The target was connector enhancer of kinase suppressor of ras 3-like from Camelidae, possibly a single domain of it.

Target sequence: MAQSFRLFQGDPTVTSSPTEVRAWIEELDYSFLVYGEKFERAEINGEKLHDITRQKLNELGIIRTDHQDIILKAVANIYKKNKVEQQAMQREDQCVRISK

Starting antibody Fv, numbered sequentially along each chain: VH: DVQLQESGPSLVKPSQTLSLTCSVTGDSIFNRRISWIRKFPGNRLEYMGYVNFLDKTGYNPSLKSRISITRDTSKNQYYLDLNSVTTEDTATYYCANFLGTYWGQGTLVTVSA VL: DIVLTQSPATLSVTPGNSVSLSCRASQSVGDYLHWYQQKSHESPRLLIKYGSTLESGIPSRFSGSGSGTDFTLSINSVETEDFGMYFCQQRRSENATFGGGTKLEIK

This is the structural model for those sequences.
Amino acid sequence: MAQSFRLFQGDPTVTSSPTEVRAWIEELDYSFLVYGEKFERAEINGEKLHDITRQKLNELGIIRTDHQDIILKAVANIYKKNKVEQQAMQREDQCVRISK
Amino acid sequence: DVQLQESGPSLVKPSQTLSLTCSVTGDSIFNRRISWIRKFPGNRLEYMGYVNFLDKTGYNPSLKSRISITRDTSKNQYYLDLNSVTTEDTATYYCANFLGTYWGQGTLVTVSA
Amino acid sequence: DIVLTQSPATLSVTPGNSVSLSCRASQSVGDYLHWYQQKSHESPRLLIKYGSTLESGIPSRFSGSGSGTDFTLSINSVETEDFGMYFCQQRRSENATFGGGTKLEIK
């Protein structure tokens, strides 16, 4: 049916801007609006988000452990989905090369 | 492409429960927080509430006693239940993602005896 | 609840002219103010996010300004496809209320 490239819409990618990352963190929970502002002010882009650590969250002033856990789990979910999507694209690319 | 589509009955009798479904296609995980919004015949929009990826909800206080928003991630669907409807609940109902960049087409629900 | 008051309720304009639409919040919403267009028989379309950030794919004749309680949507050189309803929405609170709307119509 559809052969279109799949994209993670609404989830940050490595090329996401700080404003896009801000919107993503704010979506996680209503109480995270102030965290969104902190992320944008610190210019946390998609690449930096991908590598975010509990230590970095502490440095940003996000010190509640339960909030850190939510953020880190949500980041891990993005990485898991990106890996699956990359594997699907890799298989598709191999099929194109074989057919040539 | 991500698409949202509302479905459910177009006619509901007063005092019954209005139940709608928002089906998401194009991304099984895209809509982390979904809102329900309705438009009344006078072109007035009303925010109804949301459910987020933690199954937390927030409701418009004027609807709080009658509204329930839920989801089923295995079906990639969100649900709206509005109890004890009256003719004042006649509206076009929309689901939309958090950013408001994707909206369903809307479904007109008429509440009439 | 945060009340958003849009004015005017109706704005008649000749294509080619510029307009400004007002949205005032009952308390500060910071930059958590977004603008939508809704044409007849269509779903709302996001125009401006965070008070002034133009959404991807929206023509540059649209712009937003303001913060806190007073916000303005400007349309430079209105085109015929711009007629319809315009709504502001705040997302500072959990109940993300909308304004009453401004109808932009041909003069």
């Amino acid at each position: 049916m559809a052969q279109s490239f799949r994209l993670f819409q609404g989830d940050p990618t490595v090329t996401s801007s700080p404003t896009e990352v801000r919107a993503w963190i704010e979506e996680l929970d209503y109480s995270f609006l102030v965290y969104g502002e902190k992320f944008e002010r610190a210019e946390i882009n998609g690449e930096k988000l991908h590598d975010i650590t509990r230590q970095k969250l502490n440095e940003l002033g996000i010190i509640r452990t339960d909030h850190q856990d939510i953020i880190l789990k949500a980041v891990a979910n993005i990485y898991k989905k990106n890996k699956v999507e990359q594997q699907a694209m890799q298989r598709e690319d191999q099929c194109v090369r074989i057919s040539k | 492409d991500v698409q949202l589509q509302e479905s459910g009955p177009s006619l509901v009798k007063p005092s019954q429960t209005l139940s709608l479904t928002c089906s998401v296609t194009g991304d099984s995980i895209f809509n982390r927080r979904i809102s329900w919004i309705r438009k009344f015949p006078g072109n007035r929009l009303e925010y109804m509430g949301y459910v987020n990826f933690l199954d937390k909800t927030g409701y418009n206080p004027s609807l709080k006693s009658r509204i329930s928003i839920t989801r089923d991630t295995s079906k990639n669907q969100y649900y709206l239940d509005l109890n004890s409807v009256t003719t004042e609940d006649t509206a076009t109902y929309y689901c939309a993602n958090f950013l408001g960049t994707y909206w369903g087409q809307g479904t007109l629900v008429t509440v009439s005896a | 609840d945060i009340v958003l008051t849009q004015s005017p309720a109706t704005l008649s304009v000749t294509p080619g002219n510029s307009v400004s639409l007002s949205c005032r919040a009952s308390q500060s919403v910071g930059d958590y103010l977004h603008w939508y267009q809704q044409k007849s028989h269509e779903s709302p379309r996001l125009l401006i996010k965070y008070g002034s950030t133009l959404e991807s794919g929206i023509p540059s004749r649209f712009s937003g300004s303001g913060s806190g309680t007073d916000f303005t949507l400007s349309i430079n050189s209105v085109e015929t496809e711009d007629f319809g309803m315009y709504f502001c929405q705040q997302r500072r609170s959990e109940n993300a209320t909308f304004g009453g709307g401004t109808k932009l119509e041909i003069k």

All structures and binding effects described here were computed, and none was measured.

Round 1 made the change F98Y in heavy CDR3, where the phenylalanine had rested against target E26 and E27. The model said that F98Y strengthened the interface. The tyrosine kept those contacts, reached target A23 and hydrogen-bonded to E26, while light Y32 let go of E26 and heavy N31 gained a hydrogen bond to target N77. The hydroxyl probably helped by giving the carboxylate a partner without sacrificing the ring. This design became the incumbent.

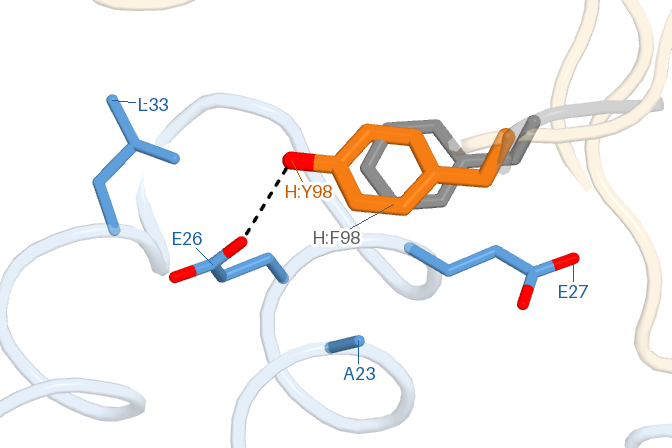
Heavy F98Y beside target A23, E26, E27 and L33, with the old side chain in gray, the new one in orange and target residues in blue. These views use one predicted model apiece and draw its polar contacts as dashes; a bond that most other predictions lack is treated as absent in the text.

Round 2 tried N52K in heavy CDR2, where the asparagine had hydrogen-bonded to the backbone of target L28. Introduced into the incumbent, N52K was a large predicted setback for binding. The lysine kept that bond and added a salt bridge to target D29, but the antibody moved, and heavy F53 and L54 both left target I70. Accommodating the longer side chain apparently cost more than the charge pair returned.

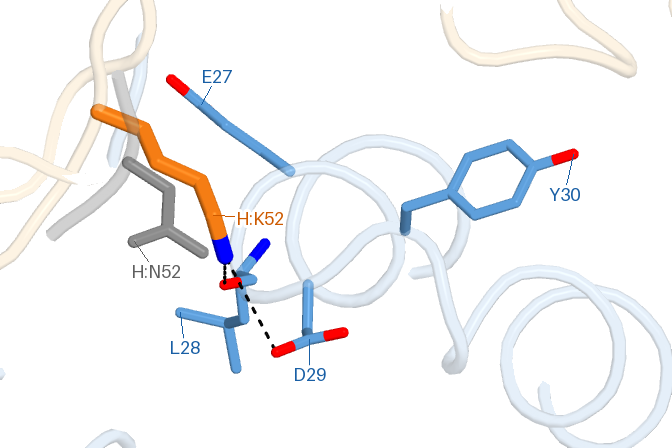
Heavy N52K with target E27, L28, D29 and Y30.

Round 3 tested N31K in heavy CDR1, replacing the asparagine that bonded to target N77. With this change, recognition of the target was expected to deteriorate. The lysine found no lasting partner, the binding geometry altered, and heavy F53 lost target I70. A positive charge may be unwelcome near a helix that already carries target K73 and K81.

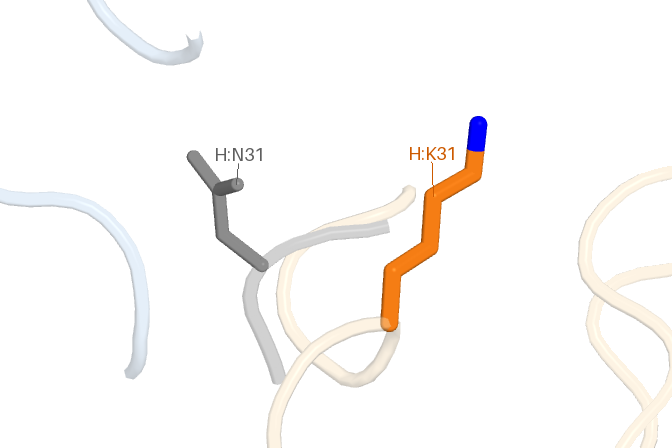
Heavy N31K, with the old binder laid onto the new pose and no target residue close enough to be drawn.

Round 4 made R32G in heavy CDR1. The arginine had lain against target G10 and formed salt bridges with target D11 and E27. After R32G, the binder showed a loss in predicted affinity relative to the incumbent. The glycine only grazed target Q9 and E27. The antibody resettled with heavy S28 and I29 against the target's F8–Q9 loop, but away from N77 and I70. The new loop contacts seemingly could not replace a positive side chain linking the acidic residues.

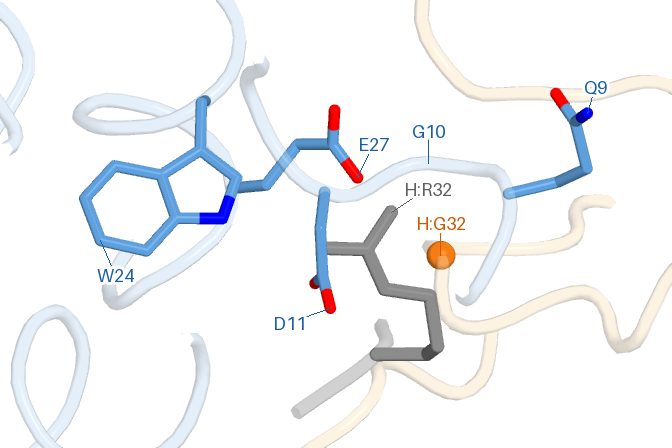
Heavy R32G with target Q9, G10, D11, W24 and E27.

Round 5 tried L54Y in heavy CDR2, where the leucine had touched target I70. Within the binder, this change left predicted affinity about the same. The tyrosine hydrogen-bonded to target D29 instead, which suggested a roughly even trade of a nonpolar contact for a polar one. The incumbent kept its leucine.

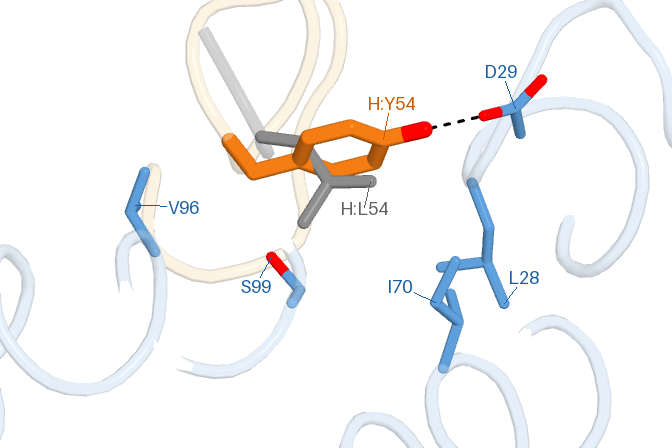
Heavy L54Y with target L28, D29, I70, V96 and S99, the old binder laid onto the new pose.

Round 6 introduced heavy Y98A, at the tyrosine that covered target A23, E26 and E27 and bonded to E26. The model said that Y98A greatly weakened the interface. The alanine reached only E27, and more distant contacts went too: heavy V2 with target Q9, heavy N31 with target N77, and the hydrogen bond from light Y32 to target E37. The ring probably helped seat the whole Fv against this helix.

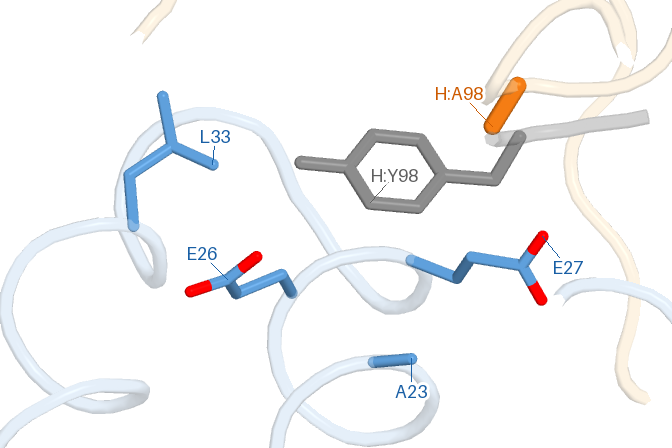
Heavy Y98A with target A23, E26, E27 and L33.

Round 7 tested heavy Y98Q, at the same tyrosine lying across target A23, E26 and E27. In this binder, Y98Q was a severe setback for predicted binding. The variant could not be placed on the target reliably, so its contacts were unknown. Glutamine can donate hydrogen bonds, but it is flexible and lacks a broad aromatic face, which was probably what this position needed most.

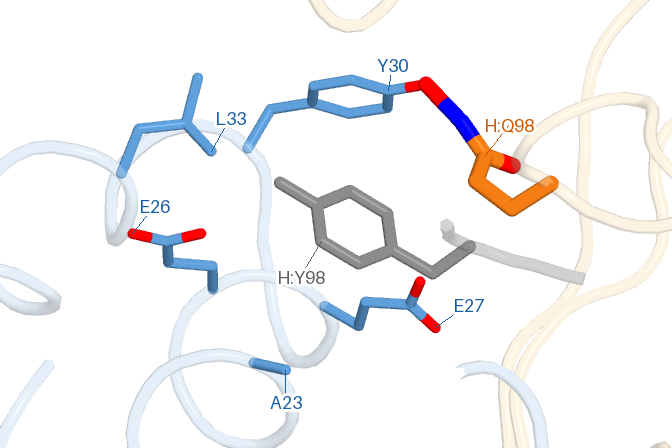
Heavy Y98Q with target A23, E26, E27, Y30 and L33.

Round 8 made heavy N52L, replacing the asparagine bonded to the backbone of target L28. Recognition of the target was predicted to deteriorate as a result. The leucine leaned against target L28 and D29 but could not make the hydrogen bond. The antibody moved, losing heavy-chain contacts with target Q9, I70 and N77. Since lysine had also displaced it while keeping the bond, the site seemed to need a side chain that was compact as well as polar.

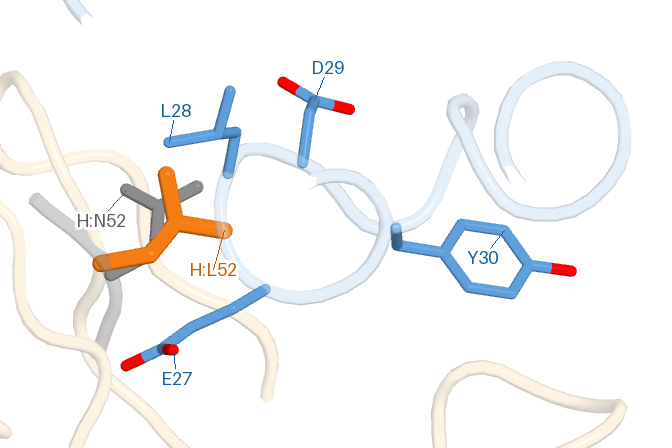
Heavy N52L with target E27, L28, D29 and Y30.

Round 9 tried Y50L in light CDR2. The tyrosine had lain along target T19, R22 and E26 and hydrogen-bonded to E26. After Y50L, the binder showed a steep loss in computed affinity against the incumbent. No trustworthy arrangement of the complex emerged, leaving no contacts to examine. Plausibly, leucine was too short to span these helical turns, and it had no hydroxyl for the glutamate.

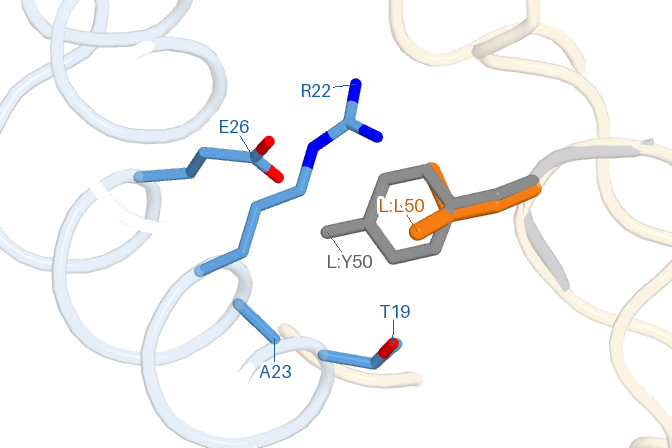
Light Y50L with target T19, R22, A23 and E26, the variant laid onto the earlier design's pose.

Round 10 tested heavy N31F, at the asparagine bonded to target N77. Within the binder, the N31F change increased predicted affinity. The phenylalanine settled against target K73, A74 and N77. Elsewhere, heavy N52 gained a hydrogen bond to target D29 and heavy L54 left target I70. The small alanine and the aliphatic part of the target's lysine probably offered a shelf that suited a neutral ring better than either asparagine or lysine. This design, carrying heavy N31F/F98Y, became the incumbent.

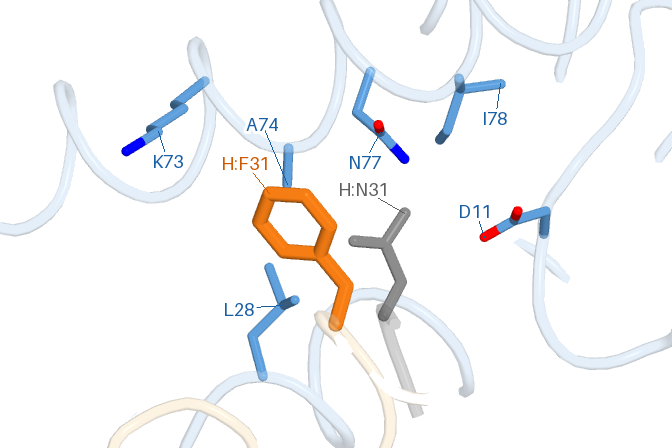
Heavy N31F with target D11, L28, K73, A74, N77 and I78.

Round 11 made L99S in heavy CDR3, where the leucine had touched target A23. The model said that L99S left binding essentially intact. The serine had no consistent contact with the target, and heavy R32 came near the like charge of target K81. The leucine probably contributed little, perhaps because heavy Y98 also covered A23. The change was not kept.

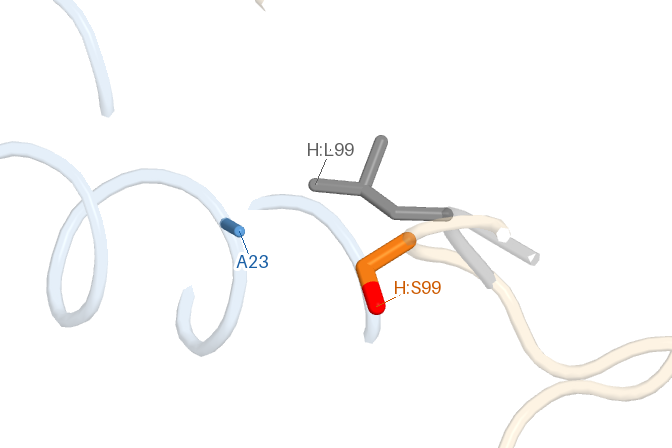
Heavy L99S with target A23.

Round 12 tried D31W in light CDR1. The aspartate had formed a salt bridge with target R22, while sitting near the like charge of target E40. Introduced into the incumbent, D31W was a predicted setback for binding. The tryptophan did not engage the target in any stable way, and heavy R32 lost its packing against target G10. The likely cost was the salt bridge, with nothing gained from the extra bulk.

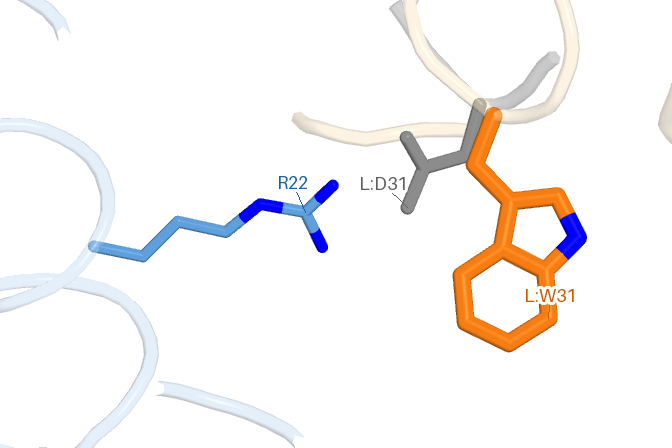
Light D31W with target R22.

Round 13 applied heavy Y98A to the incumbent that now carried heavy F31. The tyrosine had still covered target A23, E26 and E27 and bonded to E26. Recognition of the target was expected to deteriorate, though less sharply than in round 6. The alanine again touched only E27. Heavy R32 lost its salt bridge to target E27, and light K49 left target T19, while light Y32 took up E26. Heavy F31 may have cushioned the loss without making the tyrosine dispensable.

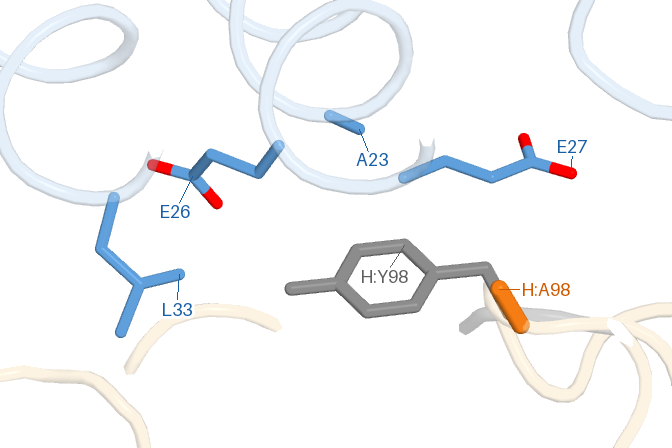
Heavy Y98A in the F31 background, with target A23, E26, E27 and L33.

Round 14 tested light D31R, reversing the charge that paired with target R22 and lay near target E40. After D31R, the binder showed lower predicted affinity than the incumbent. The arginine formed a salt bridge with E40 but now faced the positive charge of R22, and contacts gained elsewhere did not compensate. Together with the tryptophan result, this suggested that R22 was the more valuable partner.

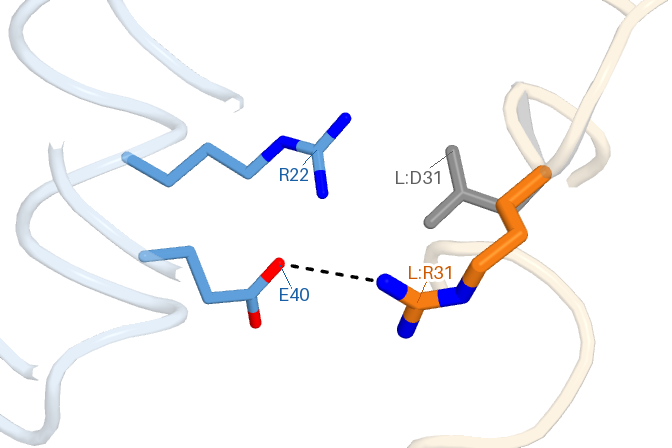
Light D31R with target R22 and E40.

Round 15 made light Y50S, at the tyrosine that ran along target T19, R22 and E26 and bonded to E26. Within the binder, this change sharply decreased predicted affinity. The serine made no sustained contact. The antibody slid, bringing heavy D27 and R32 to target F8, while heavy F31 lost target K73 and heavy Y98 lost target A23. Neither a short hydroxyl nor the earlier leucine had been enough, so the tyrosine's ring and reach were probably what mattered.

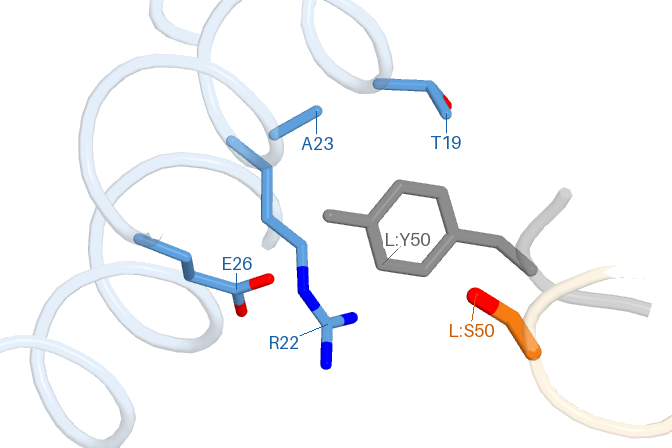
Light Y50S with target T19, R22, A23 and E26.

Round 16 tried D27Q in heavy CDR1. The aspartate had formed a salt bridge with target K81, close to the like charge of target D11. The model said that D27Q left the interface about as strong as before. The glutamine only brushed target G10 and D11, and heavy N52 lost its bond to target D29. Removing an attraction and a repulsion together may have cancelled out. The incumbent stayed.

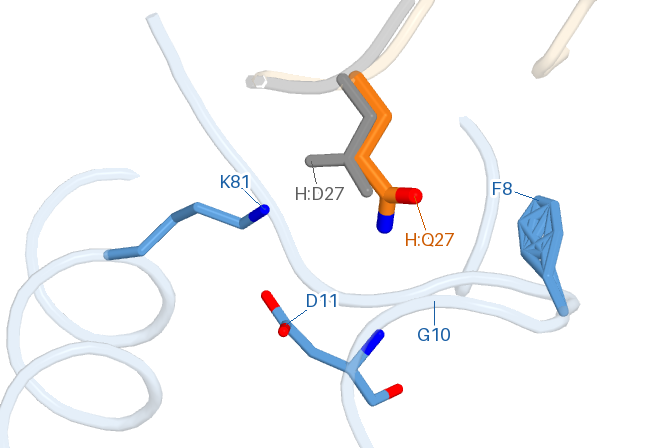
Heavy D27Q with target F8, G10, D11 and K81.

The best design overall was the one from round 10, carrying heavy N31F/F98Y. It was predicted to bind far better than the start, and its interface was modelled with confidence.

Final sequence: VH: DVQLQESGPSLVKPSQTLSLTCSVTGDSIFFRRISWIRKFPGNRLEYMGYVNFLDKTGYNPSLKSRISITRDTSKNQYYLDLNSVTTEDTATYYCANYLGTYWGQGTLVTVSA VL: DIVLTQSPATLSVTPGNSVSLSCRASQSVGDYLHWYQQKSHESPRLLIKYGSTLESGIPSRFSGSGSGTDFTLSINSVETEDFGMYFCQQRRSENATFGGGTKLEIK

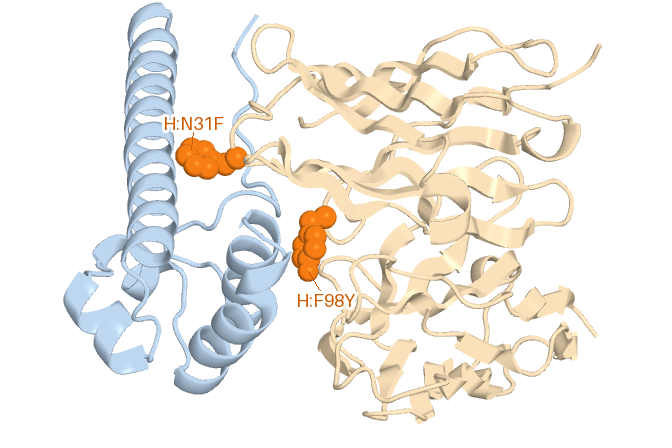
The whole final complex, with the target in pale blue, the binder in pale orange and the side chains that differ from the start as orange spheres.

For this target, the predictions favored aromatic side chains against the helix running from T19 to E27. Tyrosines at heavy 98 and light 50 carried that surface, each laying a ring on it and a hydroxyl on target E26. A neutral ring at heavy 31 added a hold on target K73, A74 and N77. Around these, the predictions favored arginine at heavy 32 for target D11 and E27, aspartate at light 31 for target R22, and a compact, polar asparagine at heavy 52 beside target L28 and D29. Heavy 27, 54 and 99 each tolerated the substitution tried. Other contacts, including those of heavy F53 and K56 and light Y32, were never tested directly.

The predictions argued against non-aromatic replacements for the tyrosines at heavy 98 and light 50, larger side chains at heavy 52, lysine at heavy 31, and giving up the charges at heavy 32 or light 31. They also disfavored a new salt bridge when it came at the price of displacing the antibody or confronting target R22 with a like charge.